Student: The target is a bacterial R3H domain-containing protein, with this sequence: MNKTIQELTEKLLSFAGVSAQVEVIDMGENTYEVNLSTDDETGLLIGFRGENINAIQTVLGIMLKGTTGEWYRLVVNVGDYREKQEEKLKELATQSSDRAVETKEPQPIYNLNAGQRRVVHMFLSERKDVETVSEGVEPERYLVIKHKNTKAK

The starting minibinder is: QVNAVLFILRIIAAFKGFGEEDPEEIKKLIEENKDLFEKFIEEYKKNEELREFFMGIIEAILEEKDLPKEAKKFYKSMYKILKEIEKEQ

Folding the sequences together gives this model.
Amino acid sequence: MNKTIQELTEKLLSFAGVSAQVEVIDMGENTYEVNLSTDDETGLLIGFRGENINAIQTVLGIMLKGTTGEWYRLVVNVGDYREKQEEKLKELATQSSDRAVETKEPQPIYNLNAGQRRVVHMFLSERKDVETVSEGVEPERYLVIKHKNTKAK
Amino acid sequence: QVNAVLFILRIIAAFKGFGEEDPEEIKKLIEENKDLFEKFIEEYKKNEELREFFMGIIEAILEEKDLPKEAKKFYKSMYKILKEIEKEQ
């Protein structure tokens, strides 16, 4: 499986004219991490607001489904891009949670995809002073962070 | 940074992920980026491996049983266009 993913990724990058090293890591549970390393094309691989890296990830998943008949979860990363985005997301979640507790007013976070909303939900589940709920419908679905009412019966 | 192949991947991913669900907005996006689309078509005509690669992606999408009607319509249109170009080579 690692070799299949690597070969597909290398082929896609070659069509885009991009020189990058490809490393595939089996994360278990039908999940693979695809790490791209490049000297000078990081910005191109990521694209505006991550549009390119997300498109690469989606298309590779489609190709694996077509090749194997099964869906796999792929995480495509360039350097530490995903980690930095996740750190920024957690910082936003913390700041919004602190505001929800301080003000007692619900704090919405907009413009998160389903995966990002899940990360925030899981991250904040360790706090006892807030709760989270997703509201709305895609693509305008958003997360709301609320102060947790500890006086409920 | 402007890359024709990556642009087409973004178009494909948008419909698959339901990010841009309105076919008219996708048509507008292609029209606003006509030079990139035309550059991709020129590369598509020149490169048999590229043709096989992208046709394979479209075929895999069209085999999905849960594909929304508007997305299916879009990918069938794309399939037809790419198939006609392939016949001319």
């Amino acid at each position: 499986m690692n070799k299949t993913i690597q070969e597909l990724t290398e082929k896609l990058l070659s069509f885009a004219g991009v020189s990058a090293q490809v490393e595939v890591i089996d994360m278990g549970e039908n999940t693979y991490e695809v790490n791209l390393s490049t000297d000078d094309e990081t910005g191109l691989l990521i694209g505006f607001r991550g549009e390119n890296i997300n498109a690469i990830q989606t298309v590779l998943g489609i190709m694996l489904k077509g090749t194997t008949g099964e869906w796999y979860r792929l995480v495509v990363n360039v350097g530490d891009y995903r980690e930095k985005q996740e750190e920024k997301l957690k910082e936003l979640a913390t700041q919004s949670s602190d505001r929800a507790v301080e003000t007692k007013e619900p704090q919405p976070i907009y413009n998160l995809n389903a995966g990002q909303r899940r990360v925030v939900h899981m991250f904040l589940s360790e706090r006892k002073d807030v709760e989270t709920v997703s509201e709305g419908v895609e693509p305008e679905r958003y997360l709301v962070i609320k102060h947790k009412n500890t006086k409920a019966k | 940074q402007v890359n024709a192949v990556l642009f087409i991947l973004r178009i494909i991913a948008a419909f698959k992920g339901f990010g841009e669900e309105d076919p008219e907005e996708i048509k507008k996006l292609i029209e606003e980026n006509k030079d990139l689309f035309e550059k991709f078509i020129e590369e598509y005509k020149k490169n048999e491996e590229l043709r096989e690669f992208f046709m394979g992606i479209i075929e895999a999408i069209l085999e999905e049983k849960d594909l929304p009607k508007e997305a299916k319509k879009f990918y069938k249109s794309m399939y037809k266009i790419l198939k006609e170009i392939e016949k001319e080579q």

Tutor: None of these binders has been made or tested, so every structure and binding effect is a prediction.

Student: What does K39Q, in the binder's third helix, do?

Tutor: Predicted affinity is essentially unchanged. Neither lysine nor glutamine makes lasting contact with the target, and the starting sequence remains the working design.

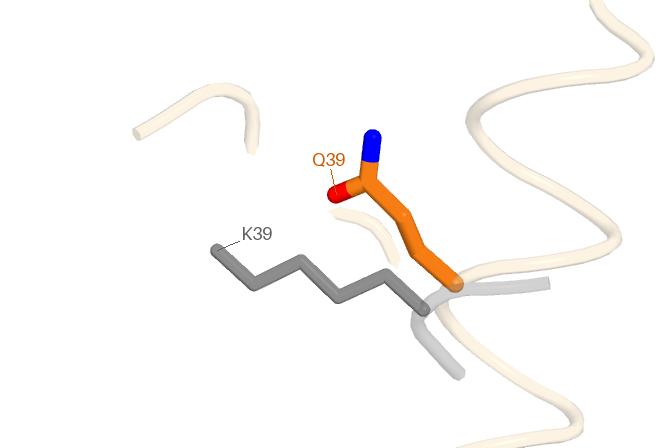
K39Q, with the old side chain gray and the new one orange; target residues, blue in close-ups, are too distant to appear. Each close-up shows one of several predicted models, with close polar atoms joined by dashes; the description keeps to bonds found in a majority of the models.

Student: What about N3R in a loop, L9I in helix 1 and L50T in helix 4?

Tutor: That is a large predicted loss, so none is kept. R3 lacks the asparagine's hydrogen bond to the backbone of target A16, and T50 only grazes target F15, where leucine rested. I9 still meets target L12 and V59 and adds A55. This design cannot separate the three effects.

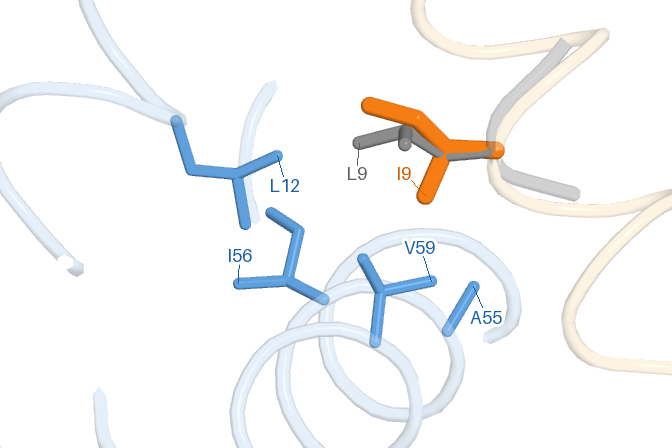
L9I beside target L12, A55, I56 and V59.

Student: And F53Y, in helix 4?

Tutor: It is predicted to strengthen binding, and joins the working design. The ring keeps its place against target K11, L12, F15 and M63, while tyrosine also contacts target L8 and hydrogen-bonds to its backbone. Adding a hydroxyl without sacrificing aromatic packing probably explains the gain, although binder K16 loses touch with target T58.

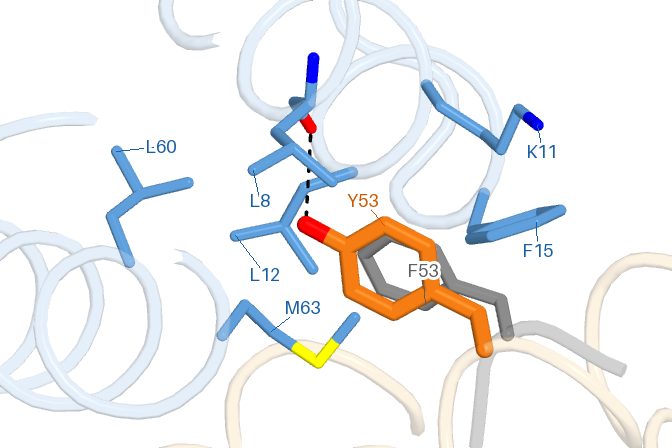
F53Y among target L8, K11, L12, F15, L60 and M63.

Student: How does the loop mutation G19I fare?

Tutor: Predicted binding stays level, and glycine is retained. It just brushes target E138, and the larger isoleucine finds no steady partner.

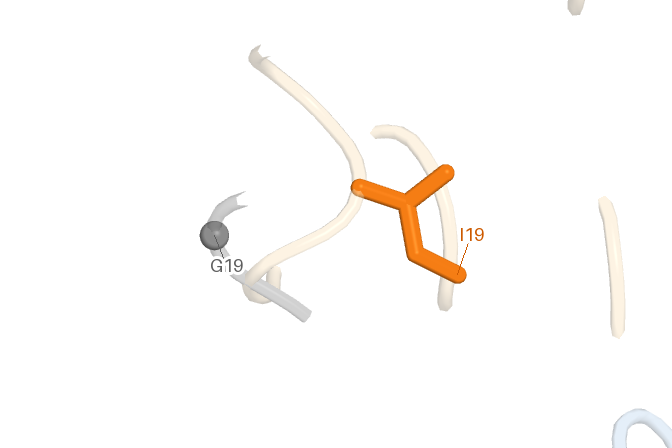
G19I, with the old binder overlaid on the new pose and no target residue near enough to draw.

Student: Suppose N3S and L9Y are combined with A60V in helix 4?

Tutor: No real change is predicted, so they are set aside. S3 and Y9 hydrogen-bond to the target backbone at A16 and L12 respectively, and V60 reaches target I62, K65 and W71. However, binder Y53 loses its hydrogen bond and its contact with target L12, so gains and losses may cancel.

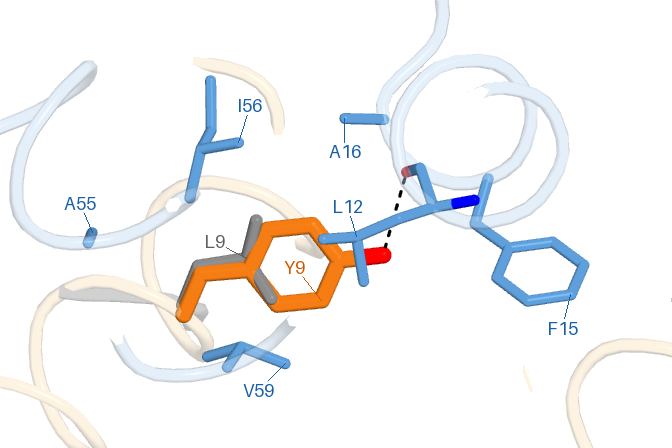
L9Y with target L12, F15, A16, A55, I56 and V59.

Student: What does L50T do alone?

Tutor: Predicted affinity falls sharply, and leucine stays. It lies against the ring of target F15, which the shorter, more polar threonine hardly reaches. Losing that hydrophobic contact is the likely cause, and could suffice to explain the earlier loss involving L50T.

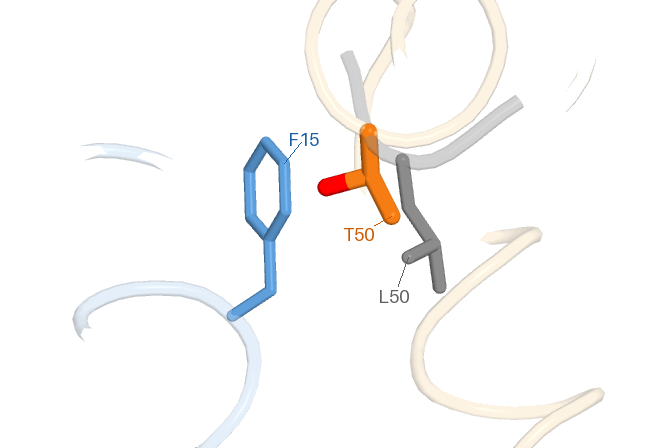
L50T next to target F15.

Student: What about K16R in helix 1, with G56L and A60T in helix 4?

Tutor: Together they give a predicted gain, and all three enter the working design. R16 touches target I62, as lysine did. Where glycine and alanine only skimmed the surface, L56 covers target G66 and T60 meets target I62, K65 and G66. Glycine leaves room on a helix surface, so larger side chains may fit well opposite it, though no single mutation can be credited. Binder Y53 loses its hydrogen bond here, suggesting that bond is dispensable.

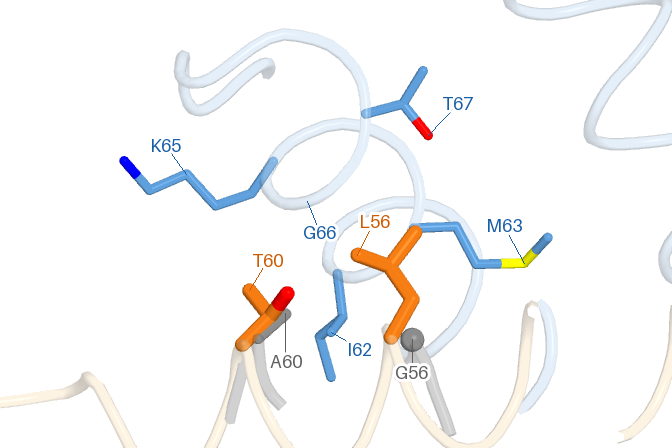
A60T and G56L facing target I62, M63, K65, G66 and T67.

Student: Does Q1S, at the start of the chain, matter?

Tutor: It is predicted to be neutral and is not kept. Neither residue holds a contact with the target.

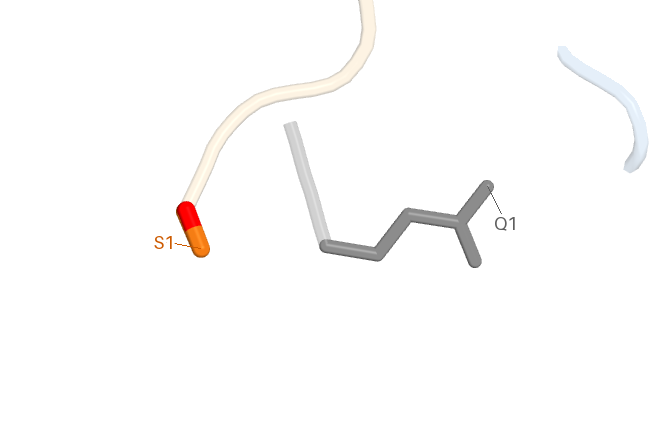
Q1S, with the old binder overlaid on the new pose and no target residue within range.

Student: How about G17E in helix 1, E43K in helix 3 and I57P in helix 4?

Tutor: Predicted affinity holds about steady, leaving the working design as it is. Unlike glycine, E17 hydrogen-bonds to target T58 and the backbone of A55, while binder R10 loses its bond to target N52. K43 merely brushes target F15. P57 keeps isoleucine's contacts with target V59, I62 and M63. Proline usually strains a helix, but any cost could be masked by the other mutations.

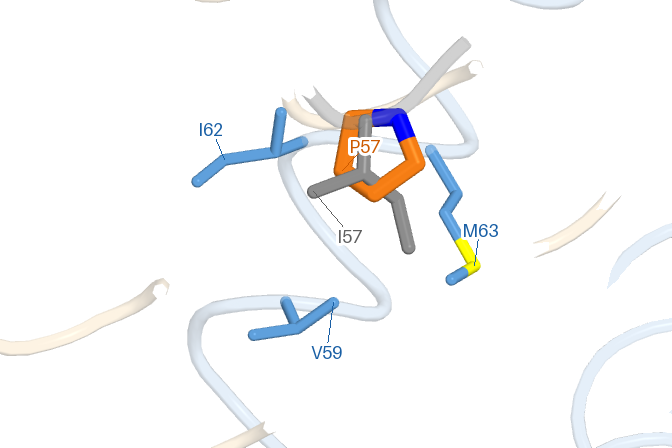
I57P against target V59, I62 and M63.

Student: And I12R in helix 1, with R16G and I57A?

Tutor: This design is expected to be a much weaker binder and is dropped. G16 gives up arginine's contact with target I62, while A57 loses target V59 and scarcely reaches I62 and M63. Binder position 12 only skims target V59 either way. Uncovering this hydrophobic patch plausibly contributes to the loss.

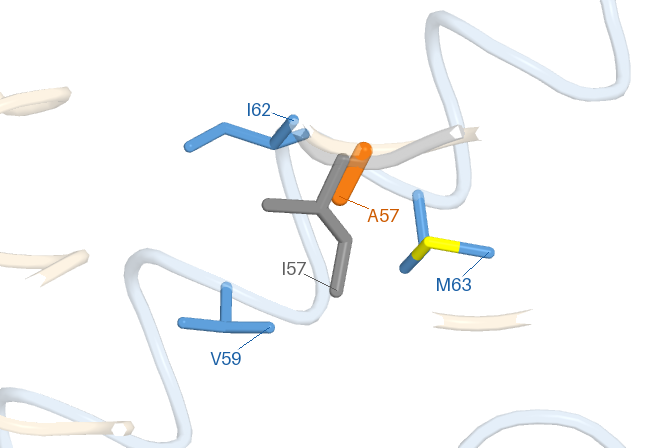
I57A with target V59, I62 and M63.

Student: What happens with N3M, A13F in helix 1 and E49D in helix 4?

Tutor: They are predicted to diminish binding, so none carries forward. M3 loses the hydrogen bond to target A16. D49 keeps the salt bridge to target K11 and the contact with F15, but no longer lies along the lysine. F13 adds target N54 to alanine's contacts with A55 and T58. The cause is not isolated.

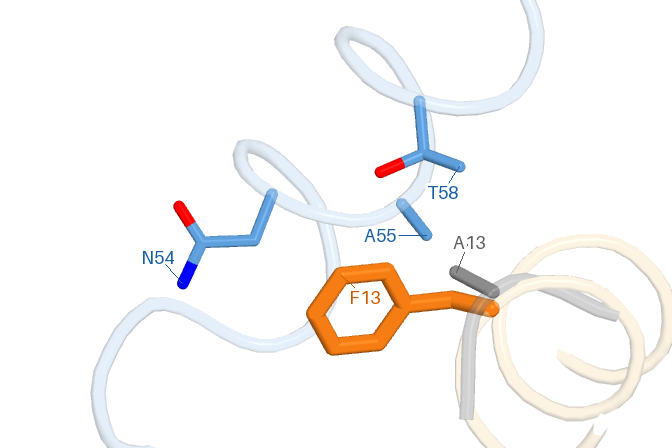
A13F beside target N54, A55 and T58.

Student: And A13K by itself?

Tutor: Predicted binding is much the same, so alanine remains. Lysine likewise reaches target N54 as well as A55 and T58. The site appears to have room for a longer side chain without rewarding it.

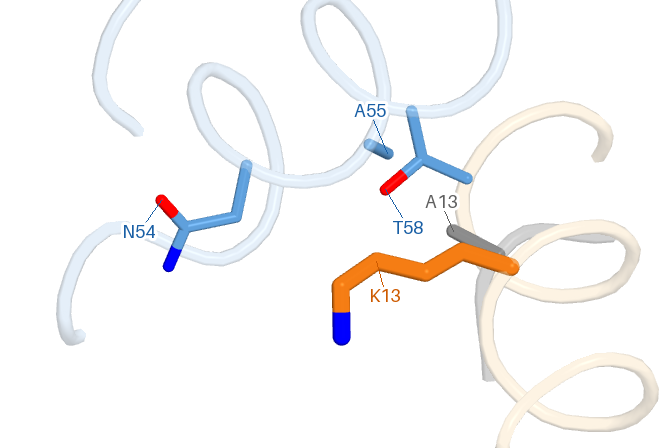
A13K beside target N54, A55 and T58.

Student: What of L6A and R10D in helix 1, with L50F?

Tutor: Predicted affinity falls, and the set is discarded. A6 loses all of leucine's contacts, with target A16, L44, N52 and I56. Reversing the charge at binder position 10 removes the salt bridge to target E51 and the hydrogen bond to N52, and D10 bonds to the backbone of target R49 instead. F50 still meets target F15, so the helix 1 mutations seem the likelier cause.

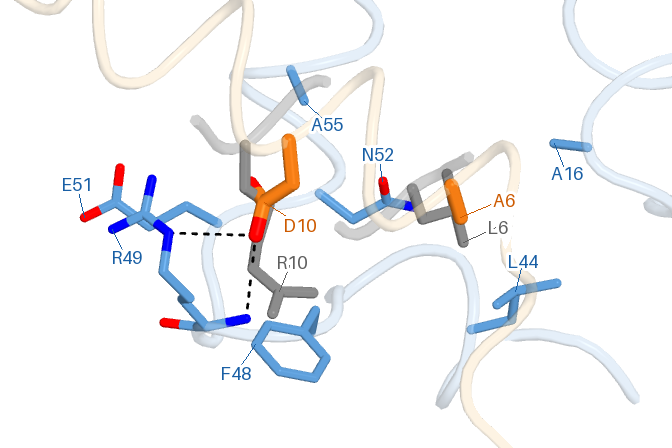
R10D and L6A with target A16, L44, F48, R49, E51, N52 and A55.

Student: What if L6A comes with L50A and I61R, both in helix 4?

Tutor: That combination is predicted to weaken binding greatly and is not adopted. A6 again loses contact with the target. A50 still touches target F15, and R61 target I62, but a tiny side chain and a charged one may suit those hydrophobic partners poorly.

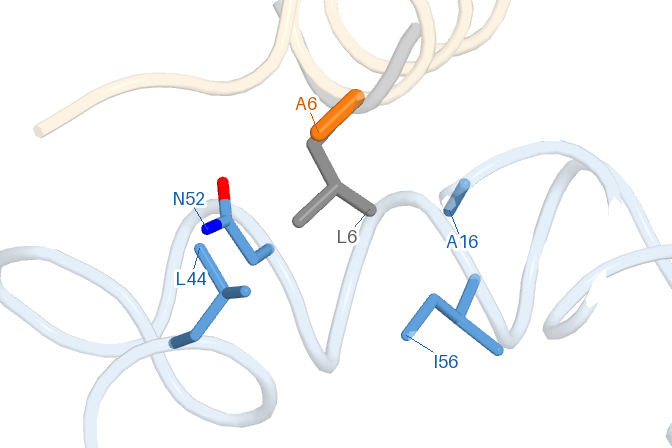
L6A with target A16, L44, N52 and I56.

Student: How do the loop mutations E20T and E64Y fare with F54H in helix 4?

Tutor: They bring a steep predicted loss, so the working design stands. H54 and Y64 lose faint contacts with target F15 and W71 respectively, while T20 grazes target P139 as glutamate did. These small differences do not explain the result well, though binder L6 and R10 also lose some contacts, perhaps through a shift in fit.

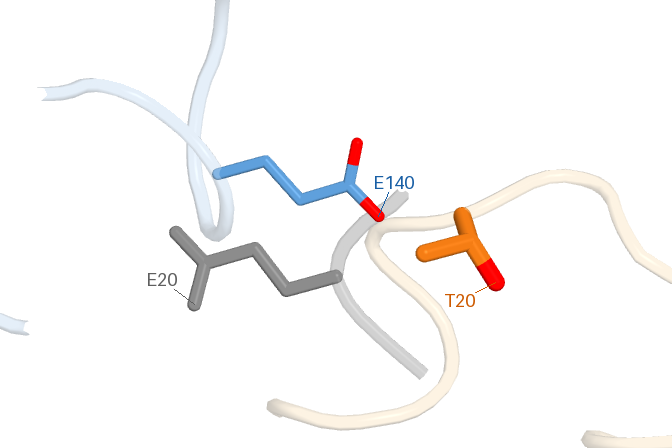
E20T near target E140, with the old binder overlaid on the new pose.

Student: And E20P alone?

Tutor: Predicted affinity hardly moves, and glutamate is kept. Proline drops the glancing contact with target P139, which apparently matters little.

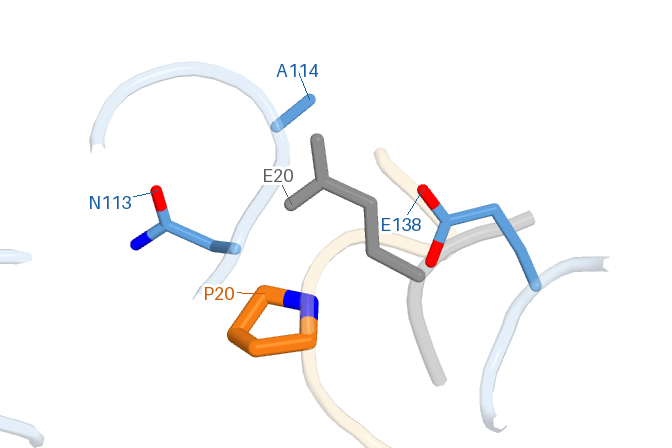
E20P with target N113, A114 and E138.

Student: Which design is best overall?

Tutor: The one carrying K16R, F53Y, G56L and A60T, which is expected to be a stronger binder than the start and has a confidently predicted interface: QVNAVLFILRIIAAFRGFGEEDPEEIKKLIEENKDLFEKFIEEYKKNEELREYFMLIIETILEEKDLPKEAKKFYKSMYKILKEIEKEQ

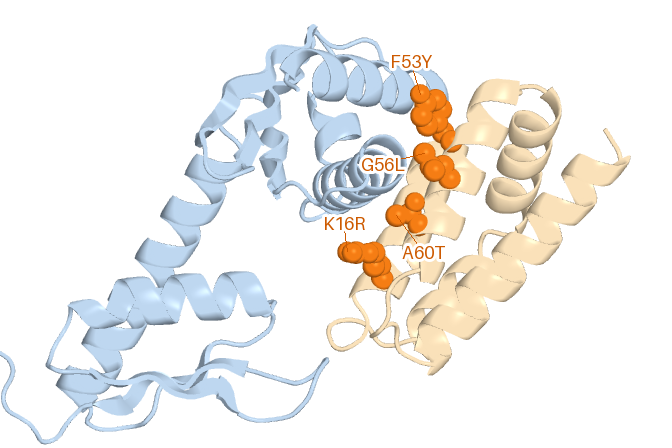
The final complex, with the target pale blue, the binder pale orange and the mutated side chains as orange spheres.

Student: So what does this target want from a binder?

Tutor: The predictions favor hydrophobic side chains from helices 1 and 4 covering target L12, F15, V59, I62 and M63. The clearest evidence on the binder is for leucine over threonine at 50 and tyrosine over phenylalanine at 53. R16, L56 and T60 are favored as a group, around target I62 and G66.

Less directly, the predictions support keeping the binder's bulky nonpolar L6 and I57, a positive R10 opposite target E51, and a hydrogen-bonding side chain at position 3. They argue against shrinking the central hydrophobic residues or making them polar, and show little benefit from the single mutations at peripheral binder positions 1, 19, 20 and 39.